The starting design is a helical minibinder of 79 residues, set against a cystatin-B-like protein from Clinocottus analis.

Target: MANKLLEWSGPRVDDLAGIQMICDEVRNEVEEWTGKTYVDYQAVKYINVKGFRYVVKVYCGEEDYIHLCLAQEPPCPGGKQMVHYVEQQRTKEDMLIAF

Starting binder: QSEEEFFKTVLYNYNYNLDYEELEEFVAALKTGESGNEDFDEVLRRLSDAQRAELIEVFERRLRIKREIRARRAARAAQ

Computed backbone of the complex, before any changes:
């Protein structure tokens, strides 16, 4: 508790090409989850949560954003990327929520 | 500026670092205005009403996500 206010930088926008590849890998699962076929599907920022977990803001066109909660299963090198949750109808400004 | 940085630090650090039970405790404290947890009470003293409302919205959203993931996992296991 005493050290819960450690300095933390905000969401990351570096290495988005790598994040995009992860998002592309699970795109079929995401489209199945949401019932939509996306034309625009662009990772724009993310957080990395411990244990190989990512939350990624994805732009889906026309001011539409979703947040993908992704984790490797098992949580180790070589694990398979899995979609744990999709938050729909997010805005550009909505915070990425750790899961 | 200093207060904005403090608010962002609380928002992002607690989003990243609080476990489920600590998060429930903090959300309850945000709603009632006190907690008996000295770290939370220090934070609560510095927050405006608007900041408290924002933290409640964000962290209840986090709690909802965690509950939904648990429920989906349980439903799959029952099949």
């Amino acid at each position: 508790m005493a050290n819960k206010l450690l300095e933390w930088s905000g969401p990351r926008v570096d290495d988005l090409a790598g994040i995009q590849m992860i998002c592309d890998e699970v795109r079929n699962e995401v489209e199945e989850w949401t019932g939509k076929t996306y034309v625009d599907y662009q990772a724009v920022k993310y957080i990395n949560v411990k244990g190989f977990r990512y939350v990624v803001k994805v732009y889906c066109g026309e001011e539409d954003y979703i947040h993908l909660c992704l984790a490797q299963e098992p949580p180790c090198p070589g694990g398979k990327q899995m979609v744990h949750y999709v938050e729909q109808q997010r805005t550009k400004e909505d915070m990425l929520i750790a899961f | 500026q200093s207060e904005e940085e403090f608010f962002k630090t609380v928002l992002y650090n607690y989003n990243y670092n609080l476990d489920y039970e600590e998060l429930e405790e903090f959300v309850a404290a945000l709603k009632t205005g006190e907690s008996g947890n000295e770290d939370f009470d220090e934070v609560l003293r510095r927050l405006s009403d608007a900041q408290r409302a924002e933290l409640i919205e964000v962290f209840e959203r986090r709690l909802r996500i965690k509950r939904e993931i648990r429920a989906r996992r349980a439903a799959r296991a029952a099949q």

The binder's first helix lies against the target's N-terminal stretch, its Val49 and its C-terminal loop, where binder Asn15 hydrogen-bonds to the backbone of target Leu96 and Ala98. The fourth helix covers target His84, Tyr85, Glu87 and the same loop. Every structure and every effect on binding here is a computer's judgment of a modelled interface, not a measurement.

What happens with Tyr12Phe and Tyr16Glu, both in the first helix? The design comes out far behind in the prediction. The two tyrosines had rested on target Trp8, Pro11, Met95 and Val49, and now the binder cannot be placed reliably. Removing a hydroxyl and swapping a ring for a charge are very different changes, but their effects cannot be separated.

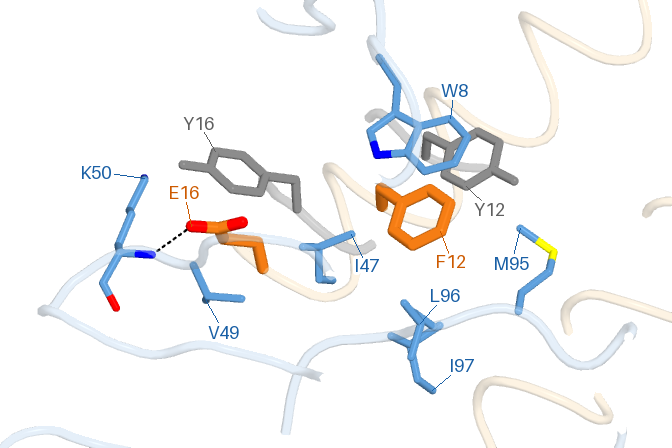
Tyr12Phe and Tyr16Glu near target Trp8, Val49 and Met95, with old side chains in gray, new ones in orange and target residues in blue. In every panel, a dashed line is a polar contact in that particular model; a bond that most other predictions lack is treated as absent in the text.

How does Val10Ile fare in the same helix? It is expected to enhance affinity and becomes the running best. Valine only grazed target Leu5, isoleucine has no lasting target contact, and binder Phe40 leaves target Met1. The contacts do not explain the gain.

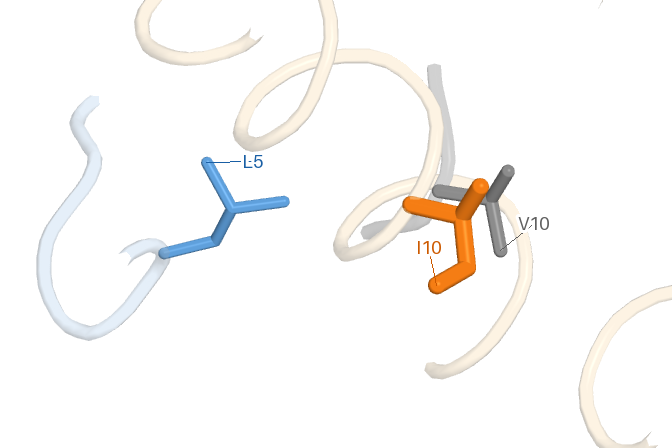
Val10Ile beside target Leu5.

What about Leu18Gly in a loop, with Arg61Tyr in the fourth helix? This design is far inferior by the score. Position 18 has no stable target contact either way. Arginine formed a salt bridge with target Glu87, hydrogen-bonded to the Met95 backbone and lay against Ile97. Tyrosine hydrogen-bonds to Glu87 and reaches Phe99, but the binder shifts and its Ile65 loses target Glu87 and Ile97. The missing charge may matter, as may a floppier loop.

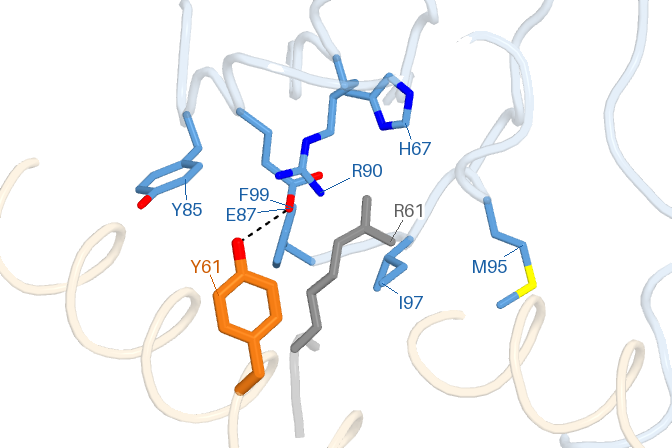
Arg61Tyr among target Glu87, Met95, Ile97 and Phe99.

Suppose the first helix takes Thr9Leu and returns to valine through Ile10Val? Predicted affinity falls sharply. Position 9 trades a faint touch on target Trp8 for one on Leu5, and Val10 settles against Leu5 too. Undoing the earlier gain may contribute, but such small contact changes hardly account for the drop.

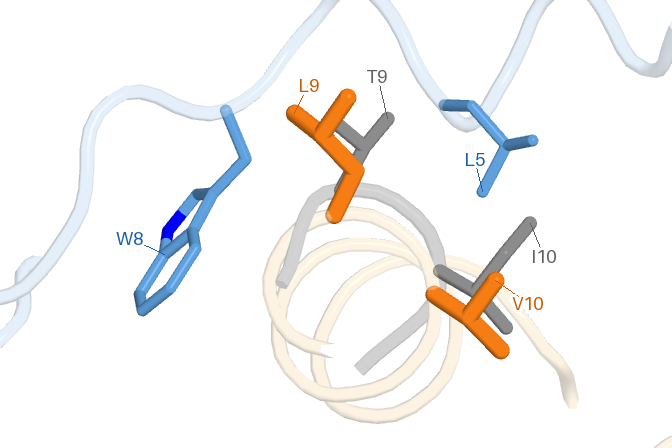
Thr9Leu and Ile10Val with target Leu5 and Trp8.

Where do Leu11Lys in the first helix and Lys66Met in the fourth lead? The design comes out ahead in the prediction, and both mutations join the running best. Lysine leans on target Met95 as leucine did, plausibly using its hydrocarbon stem while its charge stays in water. Position 66 still just brushes target Phe99. Neither mutation can be credited alone.

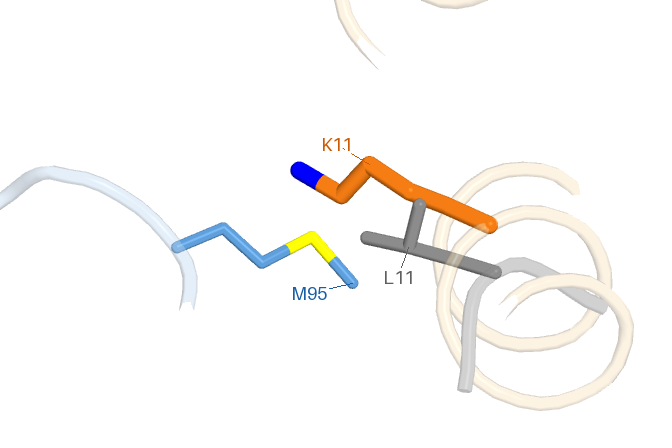
Leu11Lys next to target Met95.

And Thr9Leu by itself? It is about level by the score, so threonine stays. Leucine adds packing on target Leu5 where threonine had no consistent partner, to no evident benefit. This hints that Ile10Val drove the earlier paired loss, although the surrounding sequence has since changed.

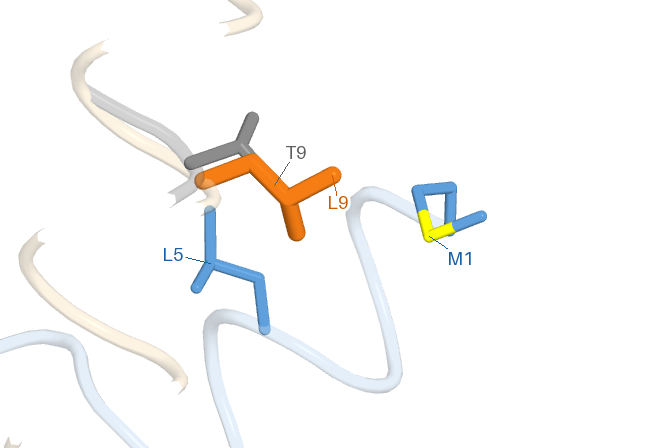
Thr9Leu near target Met1 and Leu5.

What follows from two first-helix tryptophans, Lys11Trp and Asn15Trp? They are expected to reduce affinity greatly. The binder adopts another pose, with its Trp11 off target Met95 and its Trp15 on target Phe99. Asparagine had nestled against target Met95, Ile97 and Ala98 while making its backbone hydrogen bonds, a job a bulky ring probably cannot do.

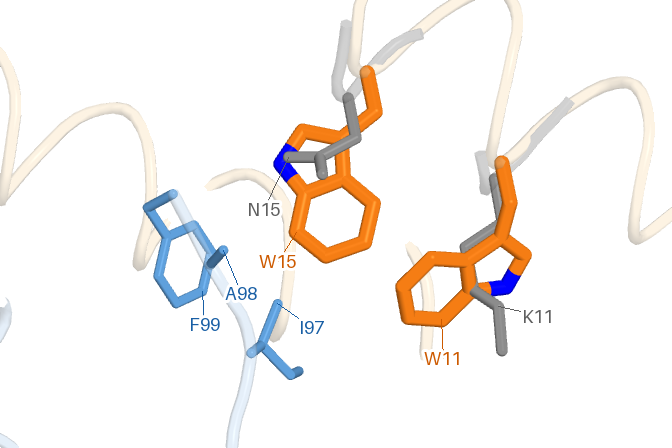
Asn15Trp and Lys11Trp with target Ile97, Ala98 and Phe99, the old binder laid onto the new pose.

How about Lys11Phe alone? It finishes far behind the running best in the prediction. Phenylalanine still meets target Met95, but binder Tyr12, Asn15 and Arg61 all lose their hold on that residue. New contacts with target Leu6, Tyr85 and Phe99 do not compensate. A rigid ring here seems to disturb its neighbours' fit around the methionine.

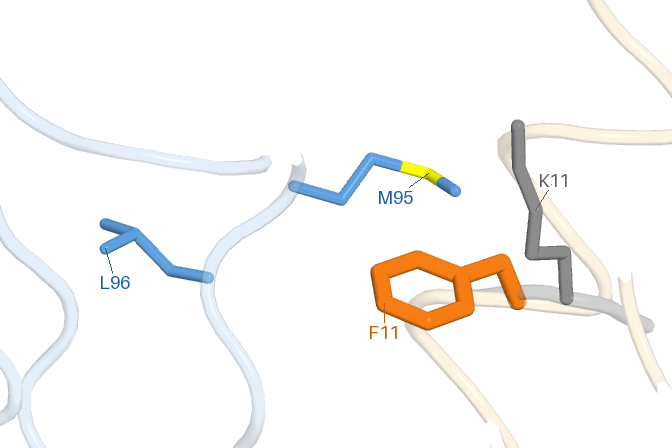
Lys11Phe beside target Met95 and Leu96.

What do Tyr16Phe and Arg61Leu do together? The design is inferior by the score. The ring at position 16 moves from target Trp8, its partner in the running best, to Ile47. Leucine keeps target Ile97 but gives up arginine's bonds to His67, Glu87 and the Met95 backbone. That polar loss is a plausible cause, even though a positive charge near target Arg90 goes too.

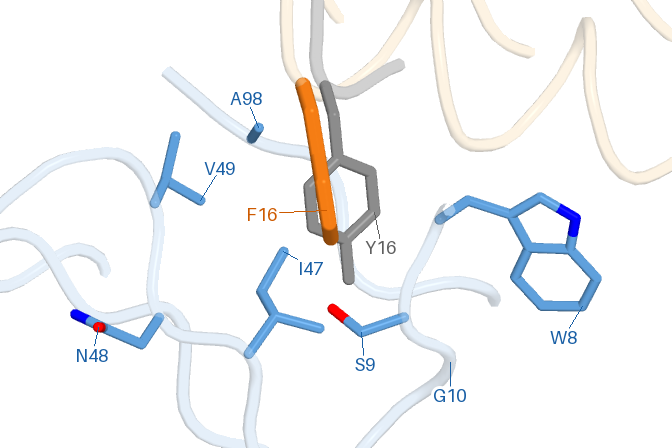
Tyr16Phe among target Trp8, Ile47 and Val49.

Consider Tyr16Glu with its first-helix neighbour Asn17Ile: what results? A large reduction in affinity is expected. Position 16 leaves target Trp8 and, in a different pose, forms a salt bridge with Arg53, while position 17 loses its light touch on target Leu6 and Glu7. A new salt bridge need not help when the binder lies elsewhere to make it.

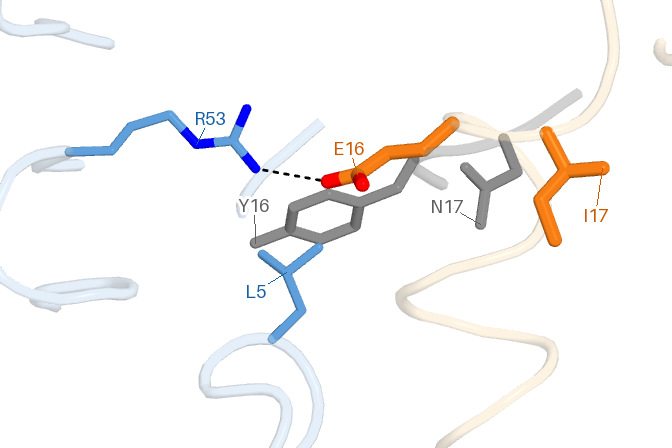
Tyr16Glu and Asn17Ile with target Leu5 and Arg53, the old binder laid onto the new pose.

How do Tyr16Pro and Arg61Lys compare with the running best? They come out far behind in the prediction. No dependable pose emerges to replace the tyrosine's contact with target Trp8 or the arginine's network. Proline tends to break helices, and lysine keeps the charge but offers fewer hydrogen bonds, so either could be responsible.

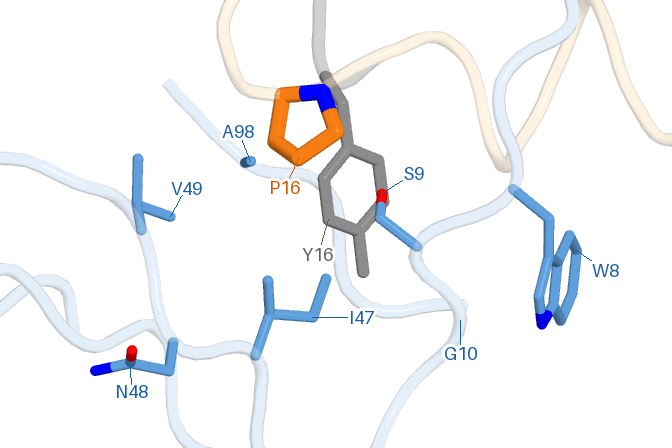
Tyr16Pro near target Trp8, Ile47 and Val49.

What of Tyr16Met with Asp19Glu in the loop that follows? The design is superior by the score and becomes the running best. Methionine lies on target Val49 instead of Trp8, and binder Thr9 now packs against target Leu6 and Trp8, hydrogen-bonding to the latter. Glutamate, one carbon longer than the unpartnered aspartate, reaches target Lys50 for a salt bridge. Flexible nonpolar packing and extra reach may both help.

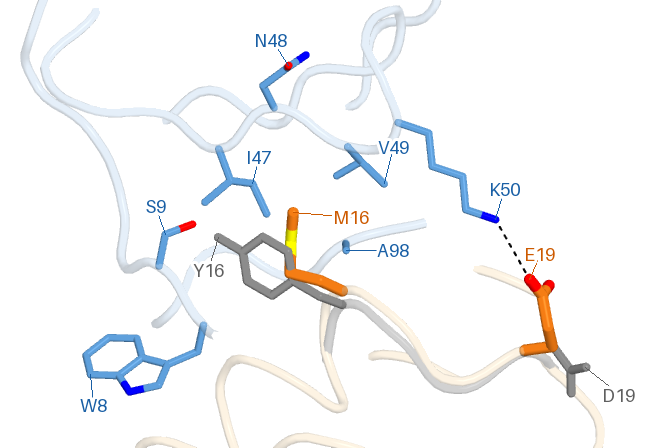
Tyr16Met and Asp19Glu with target Trp8, Val49 and Lys50.

What does Ile69Leu do in the fourth helix? It is expected to reduce affinity greatly. Isoleucine touched target His84, Tyr85 and Phe99, whereas leucine misses Tyr85. Farther away, binder Tyr12 gains target Pro11, but the Lys50 salt bridge and the binder's Thr9 contact with target Leu6 disappear. Since the two side chains are the same size, the branching pattern probably matters.

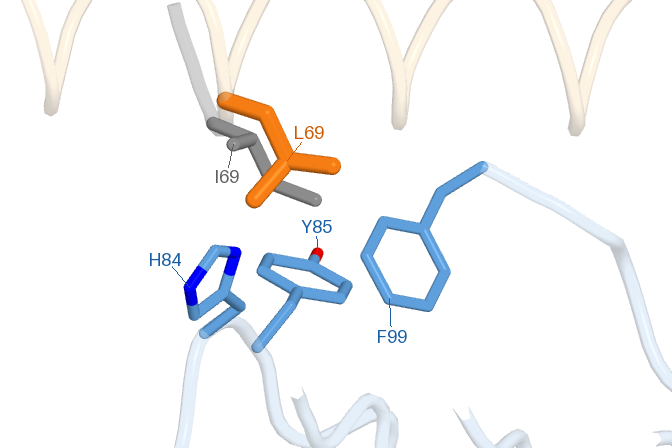
Ile69Leu against target His84, Tyr85 and Phe99.

And if Tyr12Val accompanies Ile69Tyr? The pair is far inferior by the score, and no trustworthy placement is found. Valine may be too short to span target Trp8 and Met95, and tyrosine too large for isoleucine's place among the target's rings.

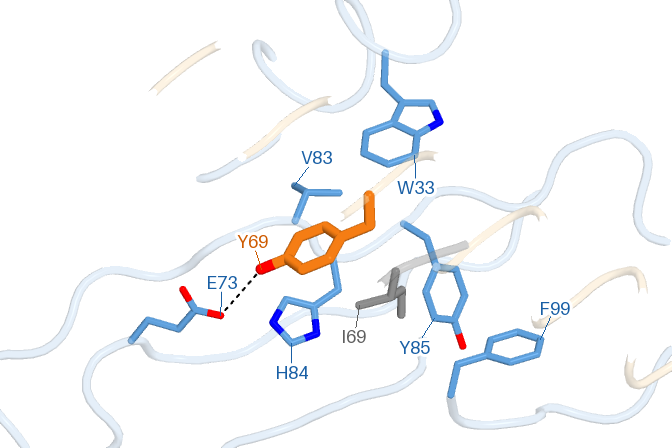
Ile69Tyr near target Trp33, His84, Tyr85 and Phe99.

What comes of restoring leucine with Lys11Leu, alongside Glu42Phe in the third helix? The design falls far behind in the prediction. Leucine keeps target Met95, while position 42 loses its slight contact with target Met1. The binder shifts, pulling its Thr9 off target Trp8 and its Asn13 off the target's Glu7 backbone. Which mutation causes this is unclear.

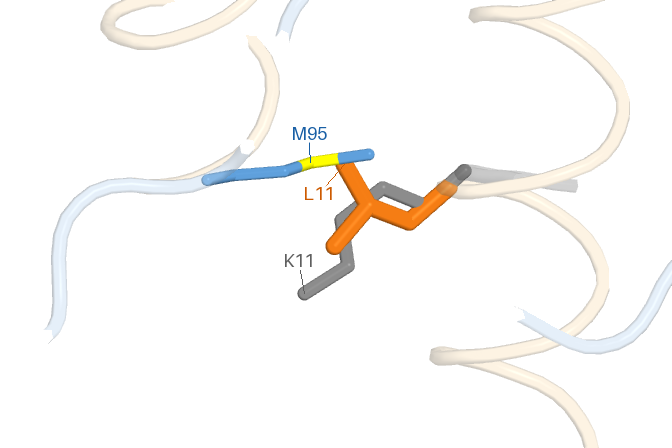
Lys11Leu beside target Met95.

How do Glu5Asn in the first helix and Ile65Thr in the fourth turn out? Expected affinity drops steeply. Position 5 has no regular target partner before or after. Isoleucine bridged target Tyr85, Glu87 and Ile97, but the smaller, polar threonine keeps only Tyr85, and the first helix loosens from target Leu6 and Trp8. Lost packing at position 65 is the likelier cause, though it is not tested alone.

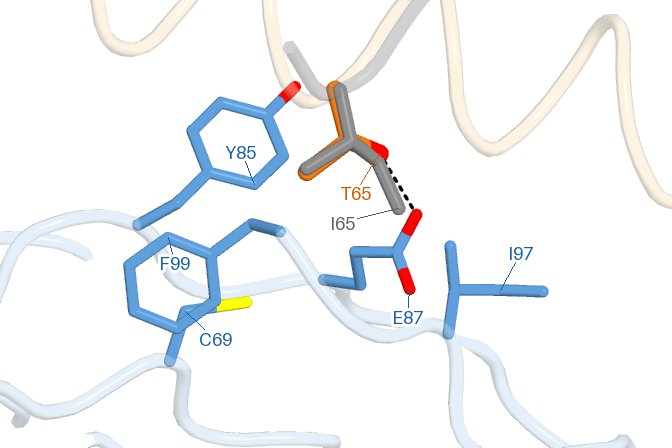
Ile65Thr among target Tyr85, Glu87 and Ile97.

The best design overall carries Val10Ile, Leu11Lys, Tyr16Met, Asp19Glu and Lys66Met. It comes out far ahead of the start in the prediction, with a confidently modelled interface.

Final binder: QSEEEFFKTIKYNYNMNLEYEELEEFVAALKTGESGNEDFDEVLRRLSDAQRAELIEVFERRLRIMREIRARRAARAAQ

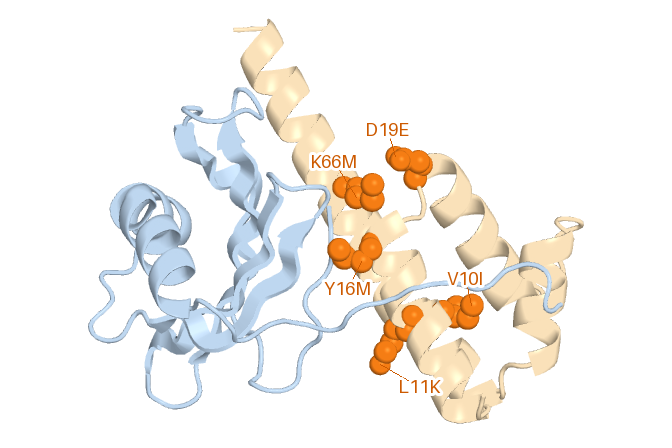
The final complex, with the target pale blue, the binder pale orange and side chains that differ from the start as orange spheres.

The predictions favor a binder that grips the target's C-terminal loop with two helices. In the first, Asn15 supplies a small amide for the target backbone, Tyr12 spans target Trp8 and Met95, and Thr9 and Asn13 hold the N-terminal stretch. Flexible Lys11 and Met16 suit target Met95 and Val49, Glu19 reaches target Lys50, and isoleucine is preferred at position 10 without a clear contact. In the fourth helix, Arg61 provides charge and hydrogen bonds around target Glu87, Arg62 bonds to the target's Ala98 backbone, and Ile65 and Ile69 supply branched nonpolar packing around target Tyr85.

The clearest things to avoid are phenylalanine at binder position 11 and leucine at 69, each unfavorable on its own. Paired mutations also argue, less directly, against bulk at 15, glutamate or proline at 16, and replacing Tyr12, Arg61 or Ile65.